User: The target is head decoration protein: MANVFGTGLEVLHNLDYDAISITVDASTAGTVTENGRKILKAGTILKGVDGSIFNDRDQLATQTTGASGDVDGILLSDIDLTDGNATAALVYRGTVRADRLPAGNAPANVQTKLKHIQFVNGI
The starting minibinder is: QSRREYFRSQPDRDRRILSEMADYFYNAYQYMMRVGKPNEEFAALLDEFVDLFDRYLRSGSKRDKRRAIRFLDRNFDRMMDAIEEAMQ

Co-folded model of the target and the binder:
Amino acid sequence: MANVFGTGLEVLHNLDYDAISITVDASTAGTVTENGRKILKAGTILKGVDGSIFNDRDQLATQTTGASGDVDGILLSDIDLTDGNATAALVYRGTVRADRLPAGNAPANVQTKLKHIQFVNGI
Amino acid sequence: QSRREYFRSQPDRDRRILSEMADYFYNAYQYMMRVGKPNEEFAALLDEFVDLFDRYLRSGSKRDKRRAIRFLDRNFDRMMDAIEEAMQ
């Protein structure tokens, strides 16, 4: 029986992914408090504050549900926003465990907009 | 550290209230998804509110604040009804 690595709260199915470095706006909705810290959880759906991050990579990134407007990628790892904006990795290609996202699923419109991410369940 | 510098570094009261409302609605959205009751209309309203709030944060203008508050006033009951239904 093979050892199972990465079965915790990791959102990636495997390590075959592409990401870009972005700066997340500390004012983003969707943060939680963990141990007194303002945390944005891995798997949060991201866009740029003024449209797609891929059209202007210097703009801040922020949370979206993806129900309207742009969807650019998935937050790779938890980030701490307590002391202001934070640098993070935005995943735009790879295989993502939809059931491990903070919302527990990825809506169909998000999956359609993120054309280079394959969403899987239960794997 | 002067008193003026301290107050400049603090969000104003309206910004804090709007941010707390955005967080409240986002948590409700996550709950709806987790209990298998997705509500795409609620999610779209939430995204539009957050976009209006973000415009206010960037401009600092009373007009943009008023737009965000008016959007919330128009849609608050509908959003709260959706949350209440999801909790049943």
């Amino acid at each position: 029986m093979a050892n199972v690595f990465g079965t915790g709260l990791e959102v990636l199915h495997n390590l075959d992914y592409d990401a870009i470095s972005i700066t997340v706006d500390a004012s983003t909705a969707g943060t939680v408090t963990e141990n007194g810290r303002k945390i944005l959880k891995a798997g949060t759906i991201l866009k740029g504050v003024d449209g797609s991050i891929f059209n202007d990579r210097d703009q801040l990134a922020t949370q979206t549900t993806g129900a309207s407007g742009d969807v650019d990628g998935i937050l790779l790892s938890d980030i701490d926003l307590t002391d202001g904006n934070a640098t993070a990795a935005l995943v735009y290609r790879g295989t993502v465990r939809a059931d491990r996202l903070p919302a527990g699923n990825a809506p169909a419109n998000v999956q359609t907009k993120l054309k280079h991410i394959q969403f899987v369940n239960g794997i | 550290q002067s008193r003026r510098e301290y107050f400049r570094s603090q969000p104003d009261r309206d910004r804090r209230i709007l941010s707390e409302m955005a967080d409240y609605f986002y948590n409700a959205y996550q709950y709806m998804m987790r209990v298998g009751k997705p509500n795409e209309e609620f999610a779209a309203l939430l995204d539009e509110f957050v976009d209006l709030f973000d415009r206010y944060l960037r401009s600092g203008s009373k007009r943009d604040k008023r737009r965000a508050i008016r959007f919330l006033d128009r849609n608050f009951d509908r959003m709260m009804d959706a949350i209440e239904e999801a909790m049943q």
Where do they meet?

Expert: Binder helices 2 and 3 face a site made mostly of loops, around target Gly30, Thr65 and Ala103. The structures here are modelled, and every binding effect is a prediction, not a measurement.

User: Is the binder mutant with Asp23Leu and Tyr26His going to bind the target worse?

Expert: Yes, it is predicted to bind far worse than the start. On helix 2, Asp23 hydrogen-bonds to the backbone of target Gly30, while Tyr26 rests against target Gly30 and Gln63. Leucine cannot make that bond, but the mutant has no reliable placement, and the two effects cannot be separated.

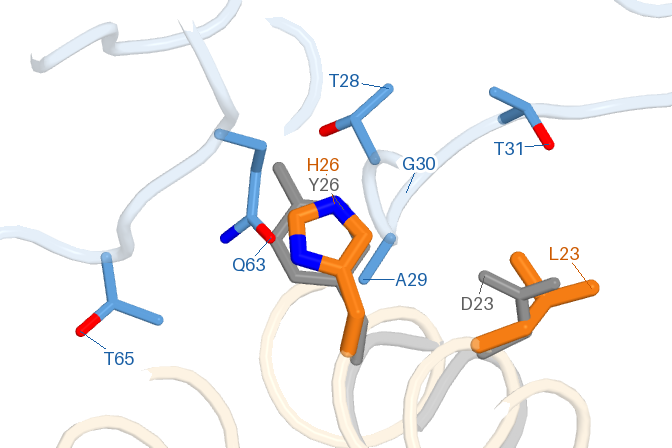
Asp23Leu and Tyr26His overlaid on the earlier pose near target Gly30 and Gln63, with old side chains gray, new ones orange and target residues blue. Throughout, dashed lines are the polar contacts of just the one model drawn; a bond that most other predictions lack is treated as absent in the text.

User: Could you tell me if Met33Ser with Asp51Pro makes this a weaker binder?

Expert: Yes, a weaker one, by prediction. Met33 lies against target Ala103 and Pro107, and Asp51 forms a salt bridge with target Lys47. The new pose is uncertain; serine offers less nonpolar surface, and proline removes the charge and may distort helix 3.

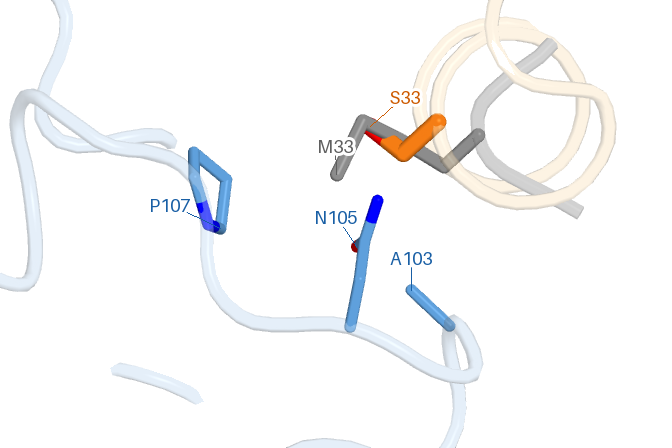
Met33Ser beside target Ala103 and Pro107.

User: Comment on whether Asp47Thr favours or disfavours binding.

Expert: It strongly disfavours predicted binding. From helix 3, Asp47 hydrogen-bonds to target Thr64 and Thr65 and to the backbone from Thr65 through Ala67. No dependable pose emerges with threonine, which probably cannot replace a carboxylate accepting several bonds at once.

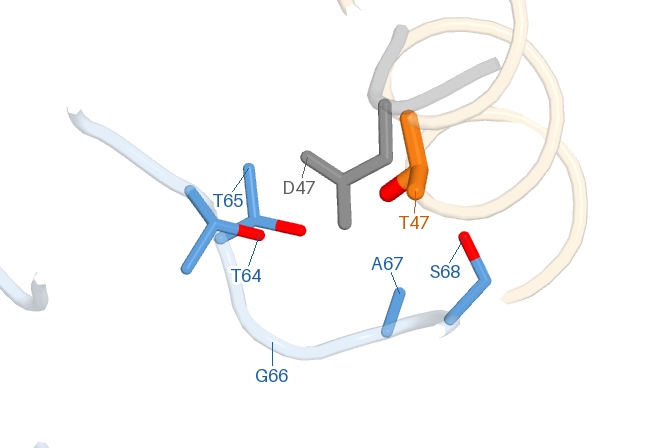
Asp47Thr overlaid on the earlier pose beside target Thr64 through Ser68.

User: Is the Asp23Trp mutant going to bind worse?

Expert: Yes, far worse in the prediction. The model cannot place it with confidence. A bulky indole plausibly suits this spot poorly, since it cannot accept a backbone hydrogen bond as aspartate does at target Gly30.

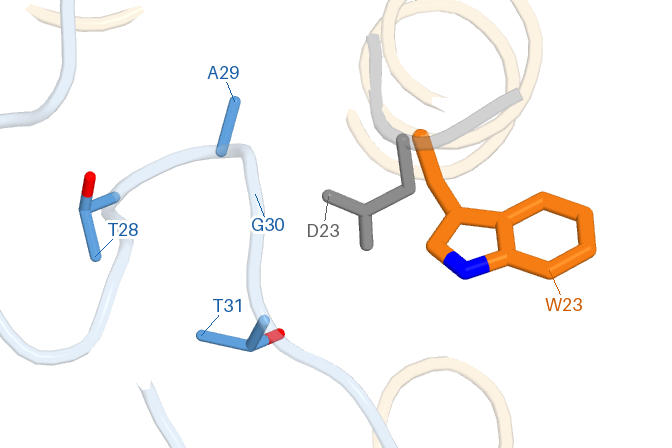
Asp23Trp near target Gly30 and Thr31.

User: Do Tyr26His and Asp47Asn together make a weaker binder?

Expert: Yes, a much weaker one is expected. Histidine changes the ring lying on target Gly30 and Gln63, and asparagine removes the charge facing the target's Thr65 loop. Either could be responsible, and the new contacts are too uncertain to read.

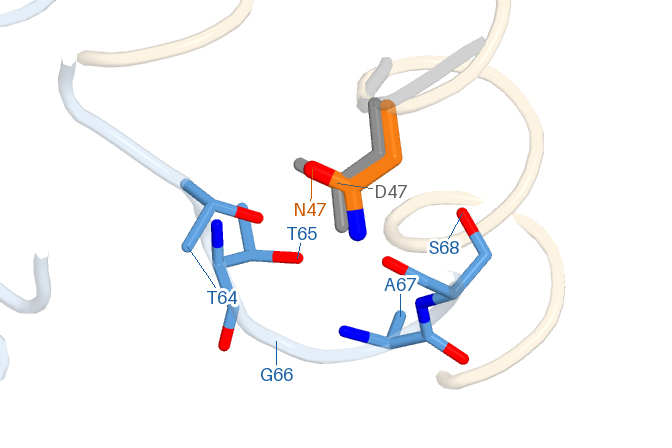
Asp47Asn overlaid on the earlier pose beside target Thr64 through Ser68.

User: Does Ala43Thr favour or disfavour binding?

Expert: It disfavours binding in the model. Ala43, on helix 3, sits against target Thr65. A branched side chain may crowd that contact, though no trustworthy pose is available to confirm it.

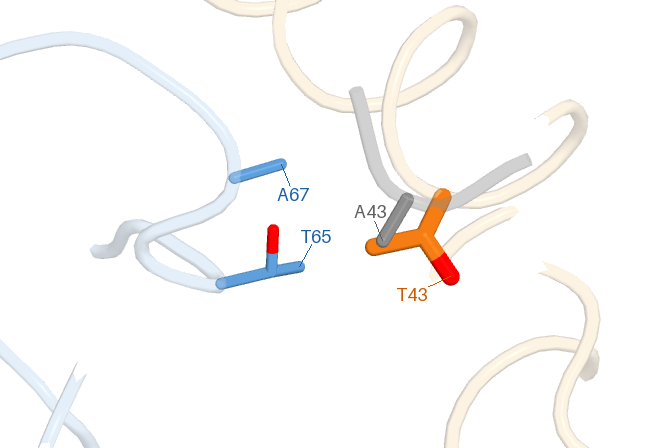
Ala43Thr near target Thr65 and Ala67.

User: Is the Tyr26Met mutant going to bind worse?

Expert: No, it is predicted to bind far better, and it becomes the running best. Methionine keeps tyrosine's contacts with target Gly30 and Gln63 and adds Ala29 and Thr65. Binder Asp23 and Asn27 gain hydrogen bonds to the backbone of target Thr31, and Asn27 meets target Gly30, although binder Gln30 leaves target Pro102. The flexible chain probably fits between the loops, letting helix 2 settle more snugly.

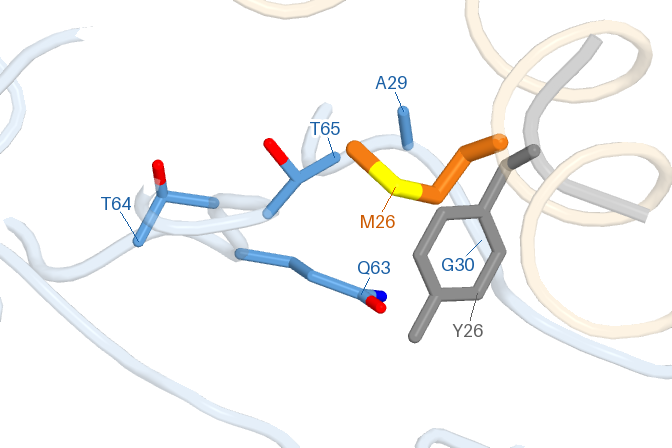
Tyr26Met among target Ala29, Gly30, Gln63 and Thr65.

User: I wonder whether adding Ala44Val makes it a weaker binder.

Expert: Not weaker, just about equivalent by prediction, so it is not kept. Alanine on helix 3 only grazes target Ala67 and Ser68, and valine only grazes Ala67, suggesting a peripheral position.

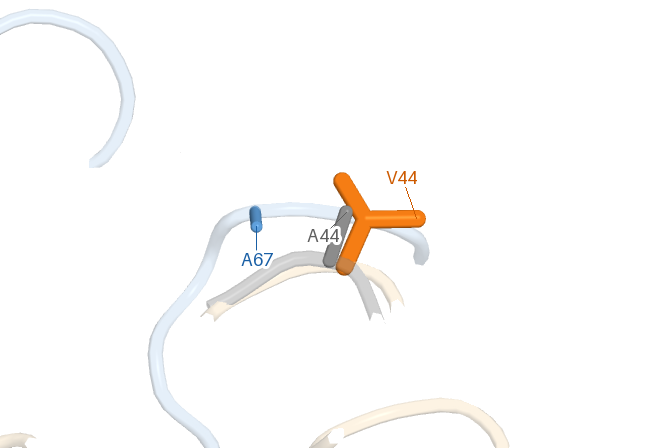
Ala44Val near target Ala67.

User: Comment on whether Met26Phe with Glu48His favours or disfavours binding.

Expert: The pair strongly disfavours computed binding. Phenylalanine keeps methionine's partners and adds target Thr64, but binder Asn27 loses its hold on target Gly30 and Thr31. Position 48 goes from no steady contact to brushing target Ser68. The rigid ring may disturb its neighbour, though this mutant does not isolate it.

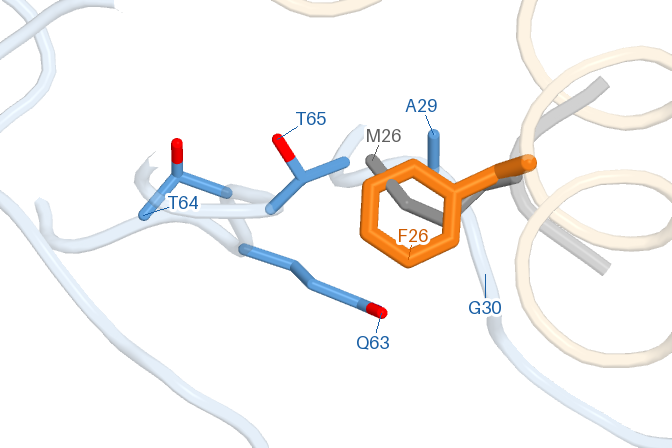
Met26Phe among target Ala29, Gly30 and Gln63 through Thr65.

User: Is the Glu48Asn mutant going to bind worse?

Expert: No, about equally in the prediction, and the running best stands. Glu48 on helix 3 has no consistent target partner, and asparagine scarcely reaches target Ser68, so little seems at stake.

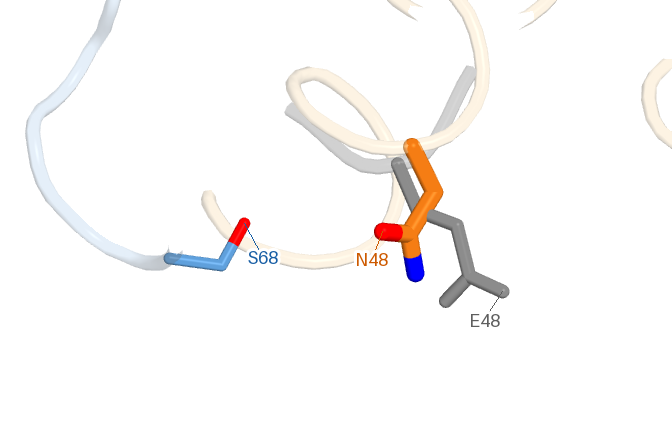
Glu48Asn near target Ser68.

User: Could you tell me if Met33Phe makes a weaker binder?

Expert: Yes, a far weaker one, as modelled. Both side chains reach from helix 2 to target Ala103 and Pro107, and binder Gln30 even gains contact with Ala103. The contacts do not explain this drop.

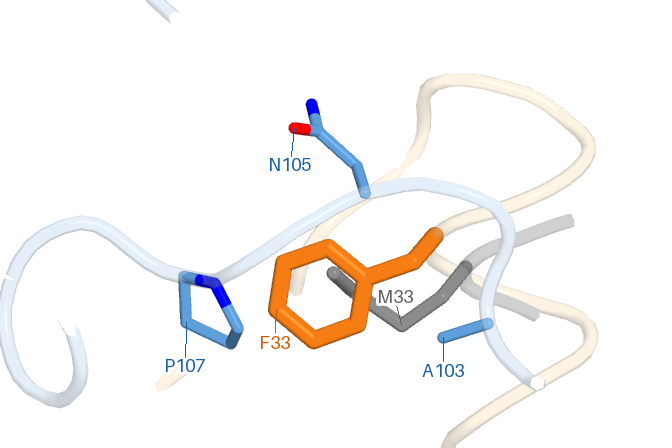
Met33Phe beside target Ala103 and Pro107.

User: Do Asp54Leu and Leu57Ala together favour or disfavour binding?

Expert: They favour predicted binding, and both join Tyr26Met in the running best. On helix 3, Asp54 sits near the like charge of target Asp25, whereas leucine nestles against target Ser27 and Thr62. Position 57 skims target Ser27 either way. Binder Gln30 picks up target Ala103 and binder Val50 picks up target Ala29, while binder Arg58 loses a backbone hydrogen bond to target Val49 and its packing against target Asp50. Trading repulsion for packing is a plausible cause, but neither replacement appears alone.

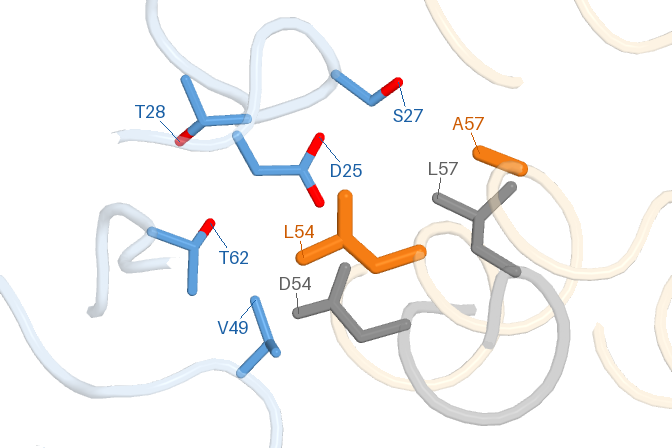
Asp54Leu and Leu57Ala near target Asp25, Ser27 and Thr62.

User: Is the Gln30Leu mutant going to bind worse?

Expert: No, better by prediction, and the replacement is carried forward. Gln30 on helix 2 hydrogen-bonds to target Gln63 and touches Ala103; leucine gives up the bond and covers target Pro102 and Ala103. That nonpolar match apparently outweighs both the lost bond and binder Val50 parting from target Ala29.

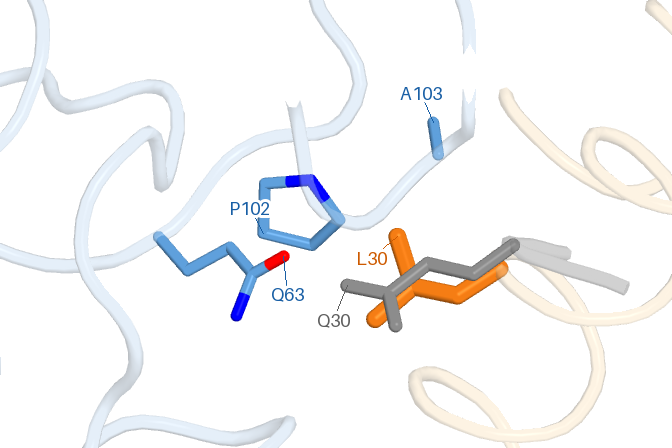
Gln30Leu beside target Gln63, Pro102 and Ala103.

User: Do Met26Arg and Asp47Asn make this a weaker binder?

Expert: Yes, far weaker than the running best in the model, with no reliable pose. Arginine brings charge where methionine fits between target Gly30 and Thr65, and asparagine may weaken the hydrogen bonds to the Thr65 loop. Both mutants containing Asp47Asn fare badly, but both also alter position 26.

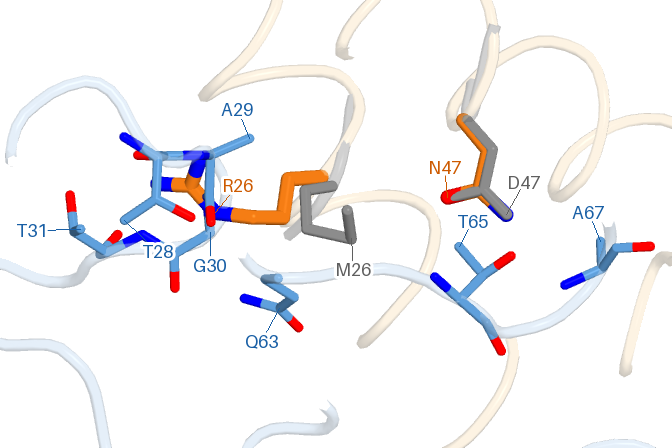
Met26Arg and Asp47Asn overlaid on the earlier pose near target Gly30, Gln63 and Thr65.

User: Comment on whether Met26Leu favours or disfavours binding.

Expert: It heavily disfavours modelled binding. Leucine retains target Ala29, Gly30 and Gln63 but misses Thr64 and Thr65, which methionine reaches in the running best. Binder Asp23 also loses its bonds to target Thr31, and binder Asn27 its contact with target Gly30. Being nonpolar seems insufficient here without a long, unbranched shape.

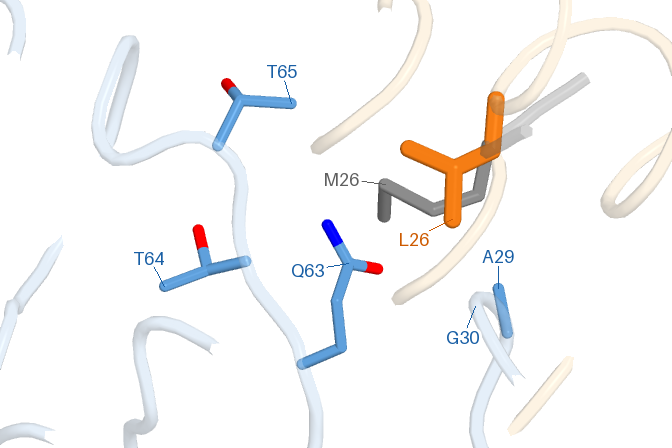
Met26Leu among target Ala29, Gly30 and Gln63 through Thr65.

User: Is the mutant with Ala22Leu and Tyr29Gln going to bind worse?

Expert: Yes, it is expected to bind far worse. On helix 2, Leu22 makes fuller contact with target Ala29 than alanine does, but Gln29 hardly reaches target Thr65, where tyrosine rests. Binder Leu54 leaves target Ser27, while binder Ala43 and Asp47 gain hydrogen bonds to target Thr65 and Ser68, respectively. Losing the ring may outweigh the gains, though Leu22 could share the blame.

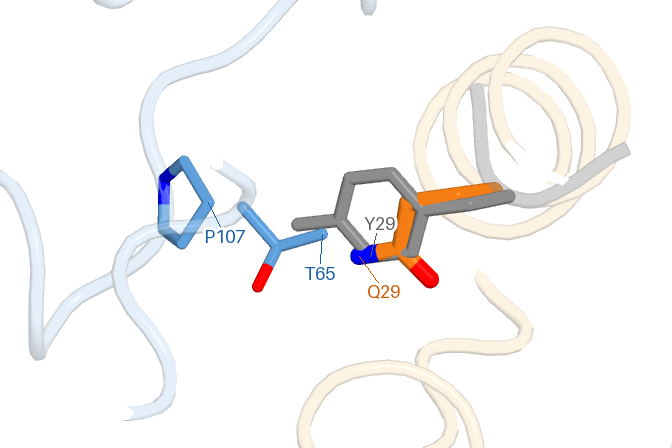
Tyr29Gln near target Thr65 and Pro107.

User: I wonder whether Leu46Asp makes a weaker binder.

Expert: Yes, a much weaker one is predicted. Leu46 on helix 3 presses against target Thr65, whereas aspartate finds no lasting partner. The pose shifts, separating binder Leu30 and Arg34 from target Pro102 and binder Arg58 from target Val49. The leucine probably helps seat both helices.

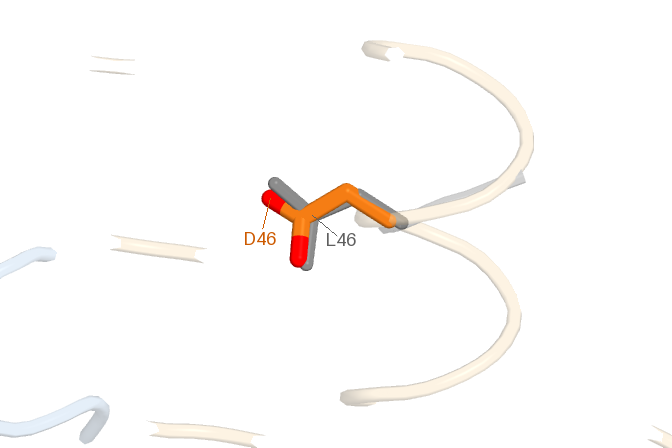
Leu46Asp, with the old binder overlaid on the new pose.

User: Which design ranks highest overall?

Expert: The one carrying Tyr26Met, Gln30Leu, Asp54Leu and Leu57Ala has a confidently modelled interface and is predicted to bind far better than the start. Its sequence is: QSRREYFRSQPDRDRRILSEMADYFMNAYLYMMRVGKPNEEFAALLDEFVDLFLRYARSGSKRDKRRAIRFLDRNFDRMMDAIEEAMQ

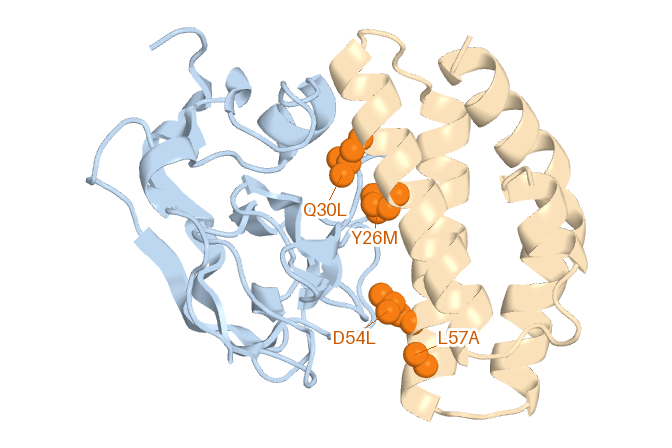
The final complex, with the target pale blue, the binder pale orange and side chains that differ from the start as orange spheres.

User: What does this target want from a binder?

Expert: The predictions favour slender, flexible methionine at binder position 26, spanning target Ala29, Gly30 and Gln63 through Thr65. They favour aspartate at binder positions 23 and 47, hydrogen-bonding to loop backbones, with Asn27 alongside. Binder Tyr29, Ala43 and Leu46 surround target Thr65, while nonpolar Leu30 and Met33 cover the target's Pro102, Ala103 and Pro107 patch, where binder Arg34 bonds to the backbone. Binder Asp51 and Arg58 pair with target Lys47 and Asp50, and leucine at 54, seen only together with Ala57, is preferred to an acid near target Asp25.

They argue against rings or branching at binder position 26, tryptophan at 23, phenylalanine at 33, threonine at 43 or 47, and aspartate at 46. The modest replacements at peripheral positions 44 and 48 make little predicted difference.